The surface covered by the binder was a mostly helical face of the reverse transcriptase zinc-binding domain-containing protein from Prunus armeniaca, where aromatic and aliphatic side chains lay among lysines and arginines. All structures and all gains or losses in binding were computed, and none was checked by experiment.

Target sequence: MVSAMSLLWFNQNIPRMSFIMWMAIKGKLPTLERIAAYRPLVVTSCPLCHGPPESIDHLFFKCSYSEAIWRQIIRKCRVVGIPHSWHLLIPWASSSWNGKSARSVVKRLCLAASVYFIWKDRNCRIFRNSFCPLL

Starting binder sequence: DFDIIYEFFEEVYEFLEEKVKDNDELRRKLRQFKQAIEDAKEYLENNPDEKHKPIRKLVEILKEILKEIFGDDDFIDLHLVFLFIVLQ

Folding the sequences together gives this model.
């Protein structure tokens, strides 16, 4: 597996977002699919789009809700050729966005922020029974 | 189950150890966290029906370490603590 350290620990990182990003990369975010391994009666449908089961690959960024947000961000960053699945995206981003240029830093920040705020909104829907707008 | 949660706390420990290697006070707190992980493992071997108590303790220690490293963030604290306590 390709190391994703460049996506996490760069000079301009926002540490709390990098921590959530690290959990996502390691597959340690407690998505409903993972929770169902402990508690089989848990309903696993995605709290954001109410369709497919919530997995890391679904949340980032196949979910209709998260994909709509991510599509706008990658368009504004003028990213071309970006993979559509999490397990392809992370190594691709690690190899593509590892420089010191402002463009490279902004892309890494946008990825980490997208992961962080989508996860925050997802948690608000589950635990506070409320909608937390991302933007 | 605790084995999955033990692996989670161990991976968090390893991750944070690299981040705090130049800060003696945070390294001390992280060693306390590591010891608490091992204590929780022993506790649950002797008290298999009392899972929530050692997990709550681990989450509180981790919460303090994360606040010192990353700053105060209600989102991280609230959702991580809630998930680990409730999922026990």
């Amino acid at each position: 597996m390709v190391s994703a350290m460049s996506l996490l620990w760069f000079n301009q990182n926002i540490p709390r977002m990098s921590f959530i990003m690290w959990m996502a990369i390691k597959g340690k975010l407690p998505t409903l699919e993972r929770i169902a391994a402990y508690r089989p009666l848990v309903v696993t449908s995605c709290p954001l789009c109410h369709g497919p089961p919530e997995s890391i690959d679904h949340l980032f960024f196949k979910c209709s809700y998260s994909e709509a947000i991510w599509r706008q961000i990658i368009r504004k960053c003028r990213v071309v050729g970006i993979p559509h699945s999490w397990h392809l995206l992370i190594p691709w981003a690690s190899s593509s966005w590892n420089g010191k240029s402002a463009r490279s830093v902004v892309k890494r920040l946008c990825l980490a922020a997208s992961v962080y705020f989508i996860w925050k909104d997802r948690n608000c829907r589950i635990f506070r029974n409320s909608f937390c707008p991302l933007l | 189950d605790f084995d999955i949660i033990y692996e989670f706390f161990e991976e968090v420990y390893e991750f944070l150890e690299e981040k705090v290697k130049d800060n003696d006070e945070l390294r001390r707190k992280l060693r306390q966290f590591k010891q608490a992980i091992e204590d929780a493992k022993e506790y649950l071997e002797n008290n298999p029906d009392e899972k929530h108590k050692p997990i709550r303790k681990l989450v509180e220690i981790l919460k303090e370490i994360l606040k010192e490293i990353f700053g105060d963030d209600d989102f991280i604290d609230l959702h991580l603590v809630f998930l680990f306590i409730v999922l026990q």

The starting design, an 88-residue minibinder, could not be placed on the target with confidence. Each variant was made from and compared with the parent sequence, meaning the best design up to that point.

D1E/Q88H changed the two ends of the binder, lengthening an acidic side chain and replacing an amide with an imidazole. Neither old residue had contacts that could be assigned. The variant was predicted to bind about as well as the parent sequence and was not kept. Its position on the target remained uncertain.

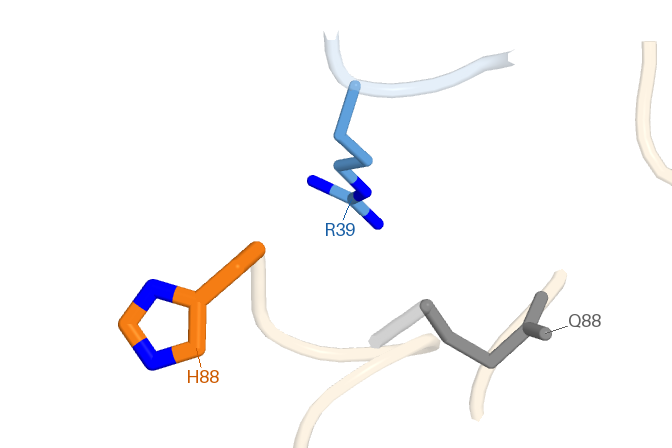
Q88H near target R39, with the old binder laid onto the new pose, the old side chain in gray, the new one in orange and target residues in blue. Each close-up shows one of several predicted models, with close polar atoms joined by dashes; a bond that most other predictions lack is treated as absent in the text.

F2Y added a hydroxyl to a ring at the start of the binder's helix 1, where no target partner could yet be identified. Expected affinity was essentially unchanged, and F2 stayed. There was still no reliable binding mode to interpret.

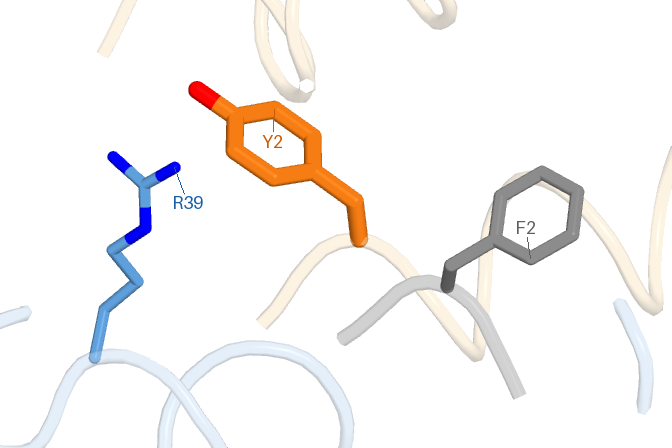
F2Y shown with target R39.

In helix 4, L78M exchanged a branched hydrophobic side chain, also of unknown contacts, for a more flexible one. This too left predicted binding about level and was set aside. The binder again found no well-defined position.

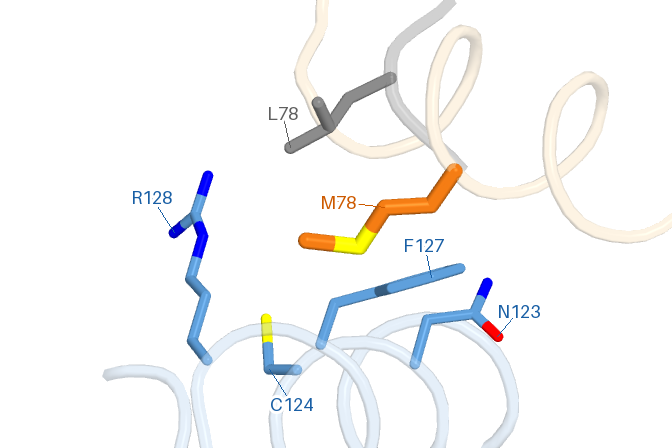
L78M with target N123, C124, F127 and R128.

F8Y/E11V added a ring hydroxyl and removed a negative charge on neighboring turns of helix 1, at positions with no established partners. The variant was predicted to bind better and became the parent sequence. The binder now had a defined position: Y8 rested on target M23, while V11 nestled among target W22, M23, K26 and K28 and made a backbone hydrogen bond to W22. A compact hydrophobic residue plausibly suited this patch of indole, thioether and lysine methylene groups better than glutamate, although neither mutation was tested alone.

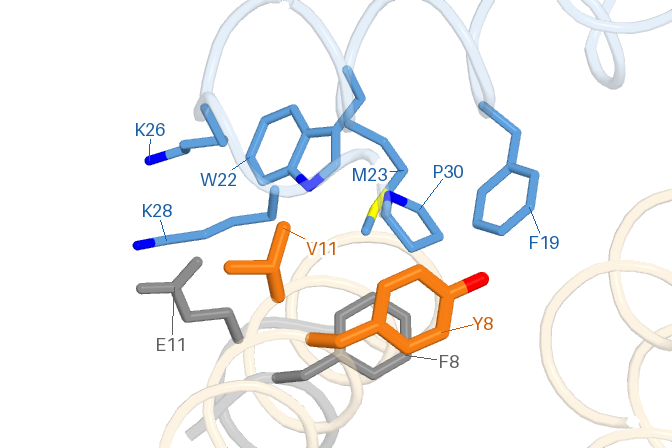
F8Y/E11V with target F19, W22, M23, K26, K28 and P30.

One turn further along, E14W put a tryptophan in place of a glutamate that grazed target W22 and K26. The mutation was expected to reduce affinity and was dropped. The binder could no longer be placed reliably. A bulky hydrophobic group may have fitted this edge poorly, or the negative charge near target K26 may have been useful.

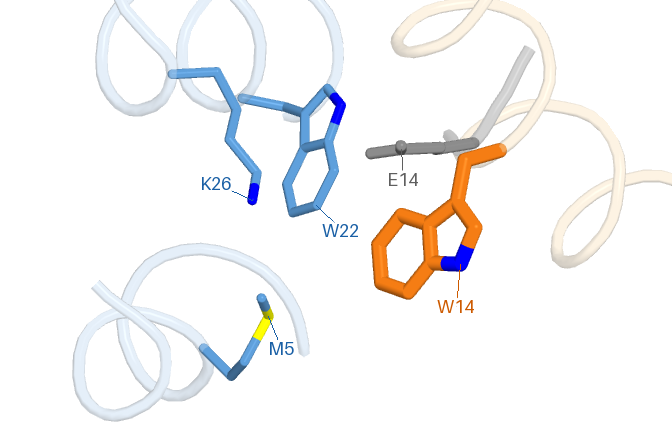
E14W with target M5, W22 and K26.

I5M/L80V/I85Y altered helices 1 and 4. Binder I5 had leaned on target Y38, I85 had made a backbone hydrogen bond to target R39, and L80 had no consistent partner. Predicted binding hardly moved, so the parent sequence stood. None of the new residues held a lasting contact, which suggested that the lost interactions contributed little at this stage.

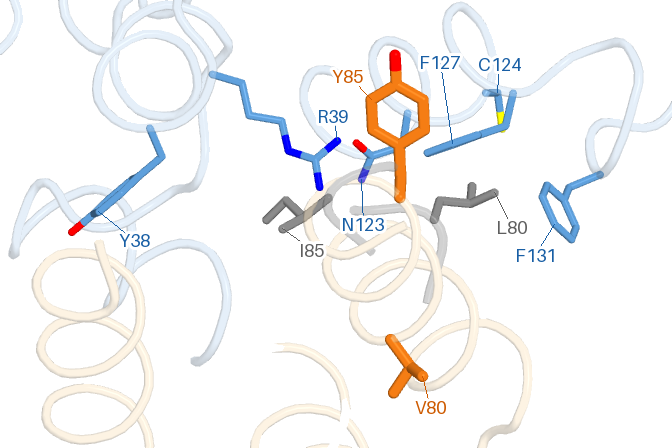
L80V/I85Y with target residues including Y38, R39, F127 and F131.

I55V/L80F/Q88R changed two residues without regular target contacts, in helices 3 and 4, and the terminal glutamine, which brushed target R39. No appreciable change in affinity was expected, and the mutations were not carried forward. F80 reached target F127, and R88 still only skimmed R39. Elsewhere, binder Y8 met target K28 and binder E18 met target W9. The contacts did not explain why these additions brought no benefit.

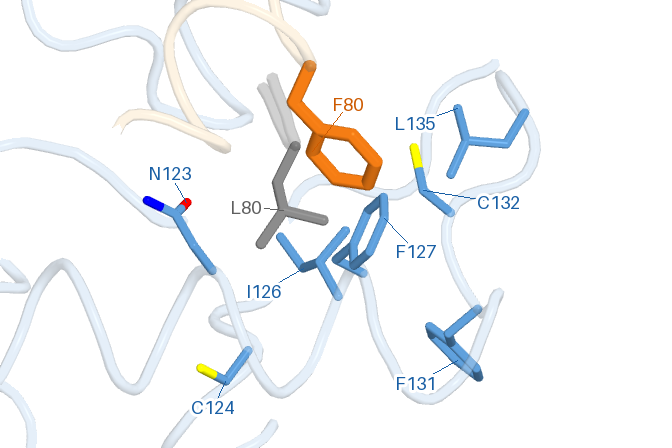
L80F with target residues including N123, I126, F127 and F131.

F82N replaced a helix 4 phenylalanine, which had no stable contact with the target, with a small amide. This variant was predicted to bind far better and took over as the parent sequence. N82 fitted against target P30, W119 and F127 and hydrogen-bonded to target R122 and N123. Helix 1 also adjusted, with binder I4 gaining a backbone hydrogen bond to target R34 and binder E14 settling against target W22. The site probably favored a side chain small enough to enter between the rings and polar enough to pair with the groups beside them.

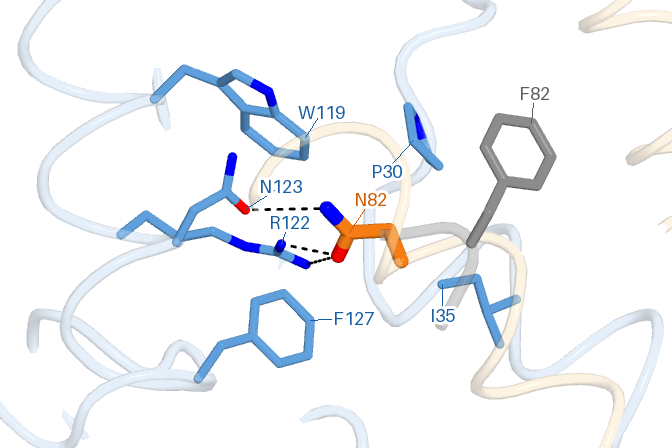
F82N with target P30, I35, W119, R122, N123 and F127.

F15I removed a helix 1 ring that lay against target W9, S18, F19 and W22. A large reduction in affinity was expected, and F15 was retained. The isoleucine still met target F19 and W22 but touched M23 and K26 in place of W9 and S18. Further up the helix, binder I4, I5 and Y8 lost contacts with target R34, Y38 and P30, respectively. The flat ring apparently filled this aromatic cluster, and seated the whole helix, in a way that a shorter, branched side chain could not.

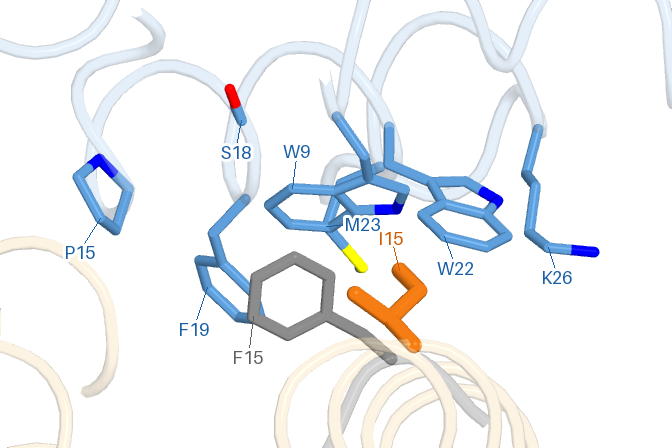
F15I with target residues including W9, S18, F19 and W22.

D1S/V81G/N82H combined a change at the unengaged N-terminus with two in helix 4. V81 had rested on target F127, and N82 had lain against target P30, W119 and F127 while hydrogen-bonding to R122 and N123. Together the mutations were expected to enhance affinity, and all three entered the parent sequence. S1 formed a backbone-to-backbone hydrogen bond with target A37, G81 only grazed F127, and H82 lay on target P30 and I35 without the asparagine's hydrogen bonds. Binder E7 gained a salt bridge to target R34, and binder F75 and L78 met target R16 and N123, respectively. The gain may have come from a small resettling of both helices, but it could not be assigned to any one mutation.

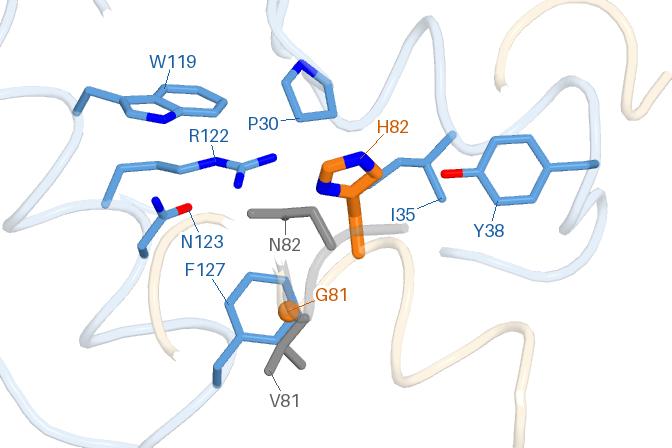
V81G/N82H with target residues including P30, I35, R122, N123 and F127.

In F2L/D74F, the binder exchanged a ring lying on target Y38 and a helix 4 aspartate paired with target R128. The variant was predicted to bind far worse and was discarded. L2 scarcely reached Y38, and F74 touched target C132 in place of the salt bridge. Binder S1 and I4 also lost their contacts with target A37. Either a loosened start to helix 1 or the missing charge pair could have been responsible.

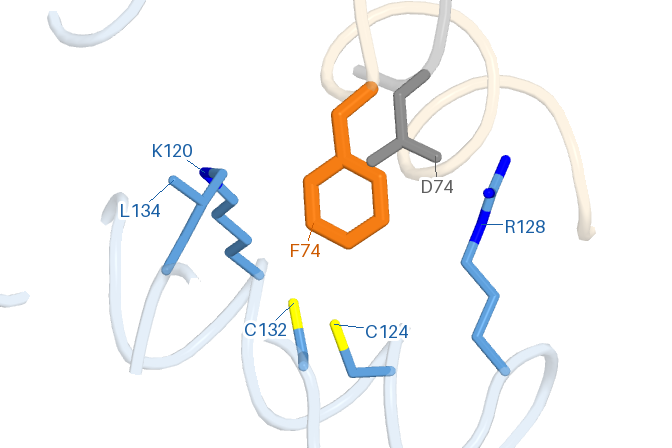
D74F with target K120, C124, R128, C132 and L134.

L78Y enlarged a leucine that by now sat against target N123, C124 and R128. This single mutation was expected to reduce affinity sharply, so the leucine stayed. The tyrosine kept N123 but otherwise lay on target F127 and C132. The salt bridge from binder D74 to target R128 disappeared, as did the contact of binder Y8 with target P30. The rigid ring was probably too large for the leucine's niche. The earlier neutral result for methionine offered little comparison, since that binder had no defined position.

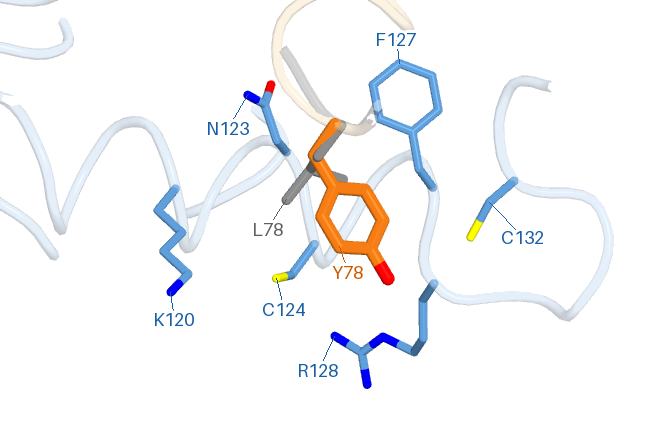
L78Y with target K120, N123, C124, F127, R128 and C132.

E7K/F75K introduced a lysine into each of helices 1 and 4. E7 had formed salt bridges with target K28 and R34, and F75 had been tucked among target R16, F19, I20 and Y116. Predicted binding was far worse, and the parent sequence was kept. No dependable placement remained. Both changes brought positive charge toward basic target residues, and one also removed a ring from a largely hydrophobic site, so either could have done the damage.

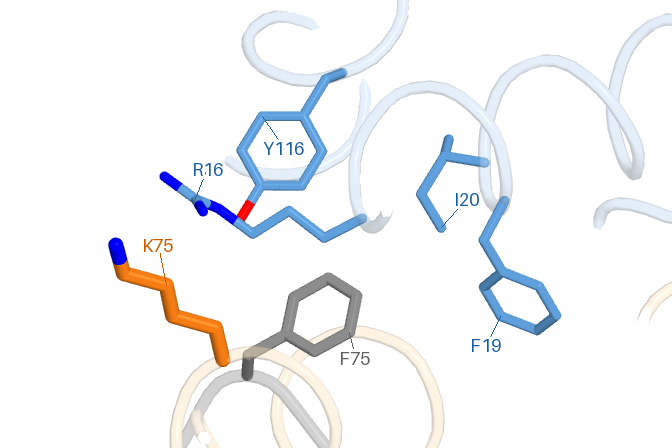
F75K with target R16, F19, I20 and Y116.

V12L/D74W/H79Y enlarged three side chains. V12 had touched target F19 and M23, D74 had paired with target R128, and H79 had rested on target F19 and I20 while hydrogen-bonding to W119. The combination was expected to reduce affinity greatly and was not adopted. The binder lost its defined position, perhaps through crowding in the middle of the interface and the loss of polar pairings, though the separate effects were unknown.

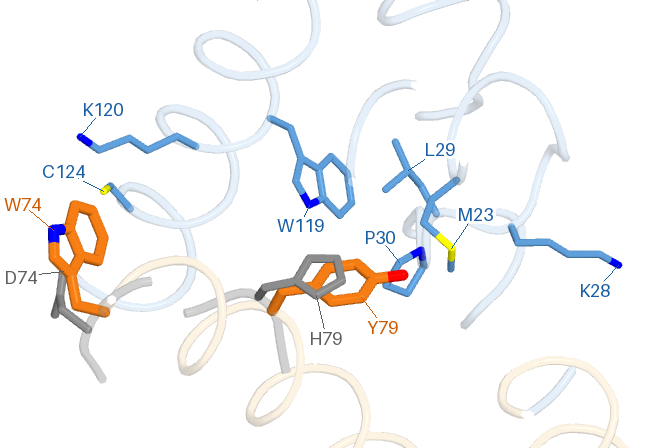
D74W/H79Y with target residues including M23, P30, W119, K120 and C124.

S1M/D77W/G81L placed hydrophobic side chains at the N-terminus and in helix 4. S1 had made the backbone hydrogen bond with target A37, D77 had no regular partner, and G81 had lightly touched target F127. The variant was predicted to bind much worse and was rejected. The binder shifted on the target: M1 lay on target Y38, binder F2 lost that same contact, and binder I4 left target R34 and A37. Neither W77 nor L81 found a lasting partner, so the added bulk seemed to disturb the fit while supplying little in return.

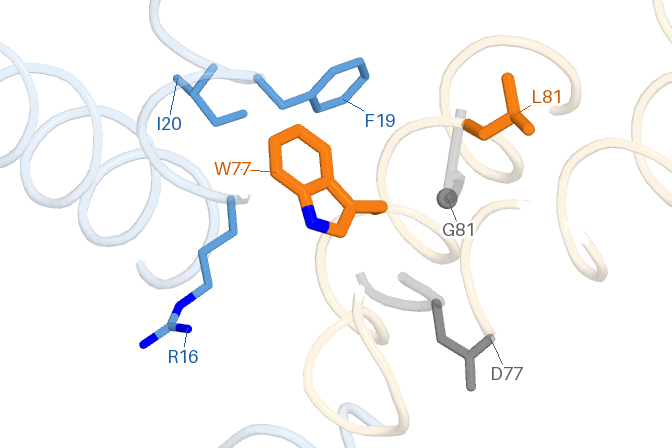
D77W/G81L with target R16, F19 and I20, the old binder laid onto the new pose.

F2M/G81D changed the ring on target Y38 and the glycine at the edge of target F127. Expected affinity fell steeply, and neither mutation was kept. Both new residues lacked persistent contacts, and binder S1 and I5 came away from target A37 and Y38. Binder D73 replaced D72 as the partner of target R16, while binder H82 gained contacts with target R122 and F127. These gains apparently failed to offset the release of the start of helix 1, although the new charge at position 81 may also have mattered.

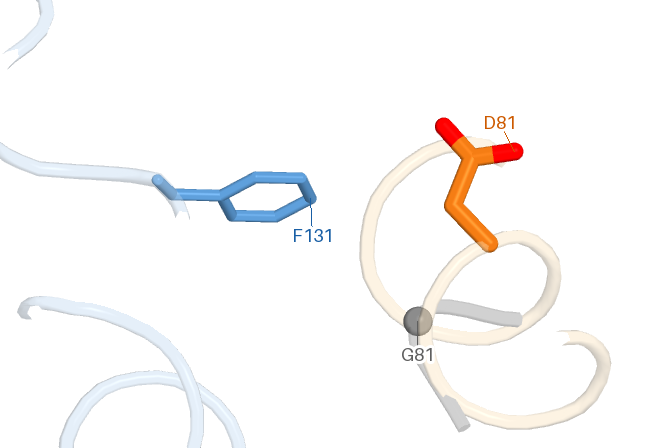
G81D with target F131, the old binder laid onto the new pose.

D72S/H82Y replaced a loop aspartate salt-bridged to target R16 and the histidine lying on target P30 and I35. This variant was predicted to bind far worse, leaving the parent sequence in place. S72 had no firm contact, whereas Y82 spread across target P30, L32, I35, R122, I126 and F127. Binder S1 and I4 lost their hold on target A37, and binder F2 left target Y38. The larger ring may have pried helix 1 out of position, in keeping with the earlier gain on replacing F82, but the lost salt bridge was an equally possible cause.

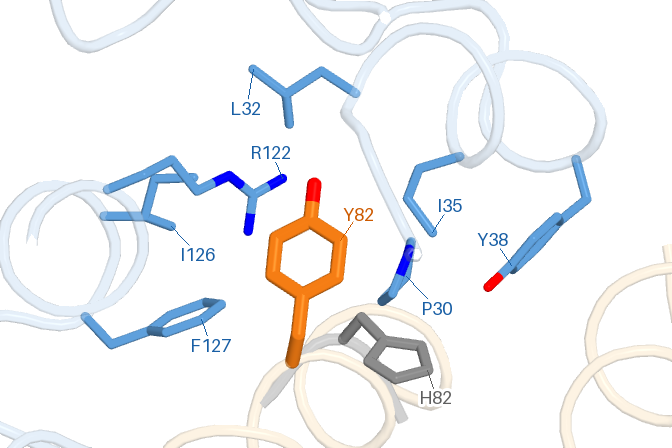
H82Y with target residues including P30, L32, I35, R122, I126 and F127.

V11I/E14I/I85Q altered the valine set among target W22, M23, K26 and K28, the glutamate against target W22, and an isoleucine now resting on target R39 and F127. The mutations were expected to reduce affinity severely and were dropped. The binder's position became uncertain again. Tryptophan at position 14 had also left the binder unplaced, which cast suspicion on the loss of E14, but crowding at position 11 or added polarity at 85 could have contributed.

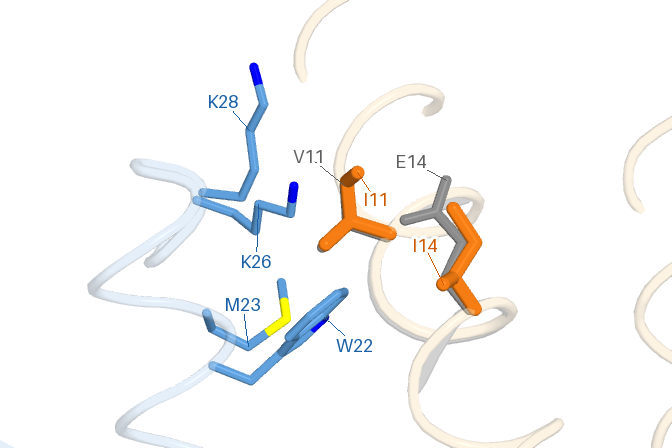
V11I/E14I with target W22, M23, K26 and K28.

The best design overall carried D1S/F8Y/E11V/V81G/F82H relative to the start, with position 82 having passed through asparagine. It was predicted to bind far better than the starting design, and its interface was modelled with confidence.

Final binder sequence: SFDIIYEYFEVVYEFLEEKVKDNDELRRKLRQFKQAIEDAKEYLENNPDEKHKPIRKLVEILKEILKEIFGDDDFIDLHLGHLFIVLQ

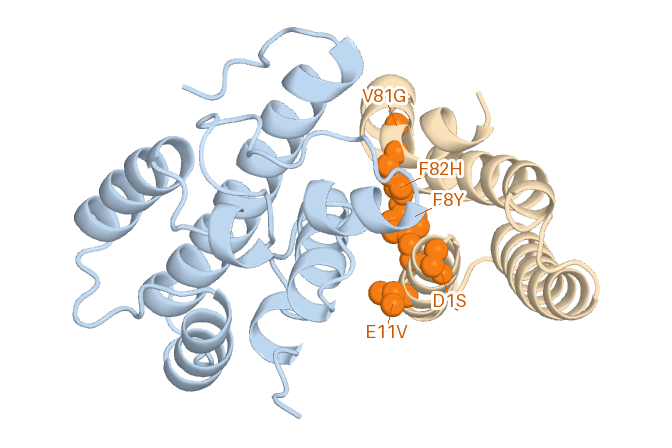
The whole final complex, with the target in pale blue, the binder in pale orange and side chains that differ from the start as orange spheres.

Overall, the predictions favored a binder that laid helices 1 and 4 over the hydrophobic patch around target F19, W22 and M23. On helix 1, they favored an aromatic ring at position 15, compact hydrophobic residues at 11 and 12, and tyrosine at 8, with F2 and I4 resting on target Y38. On helix 4, they favored F75 and H79 against target F19 and I20, leucine at 78, and a modestly sized polar residue, asparagine or histidine, at 82. Around this core, acidic side chains matched the target's basic ones: binder E7 with target K28 and R34, binder D72 with target R16, and binder D74 with target R128. Glutamate was also preferred at binder position 14, beside target W22.

The evidence was most direct at binder positions 14, 15, 78 and 82, which were mutated singly, while the other preferences rested on combined mutations. The changes to avoid, by these predictions, were removing the ring at 15, placing large aromatic residues at 14, 78 or 82, and giving up the acidic partners of the target's lysine and arginines. Extra contacts at one position did not improve predicted binding when the start of helix 1 lost its seat.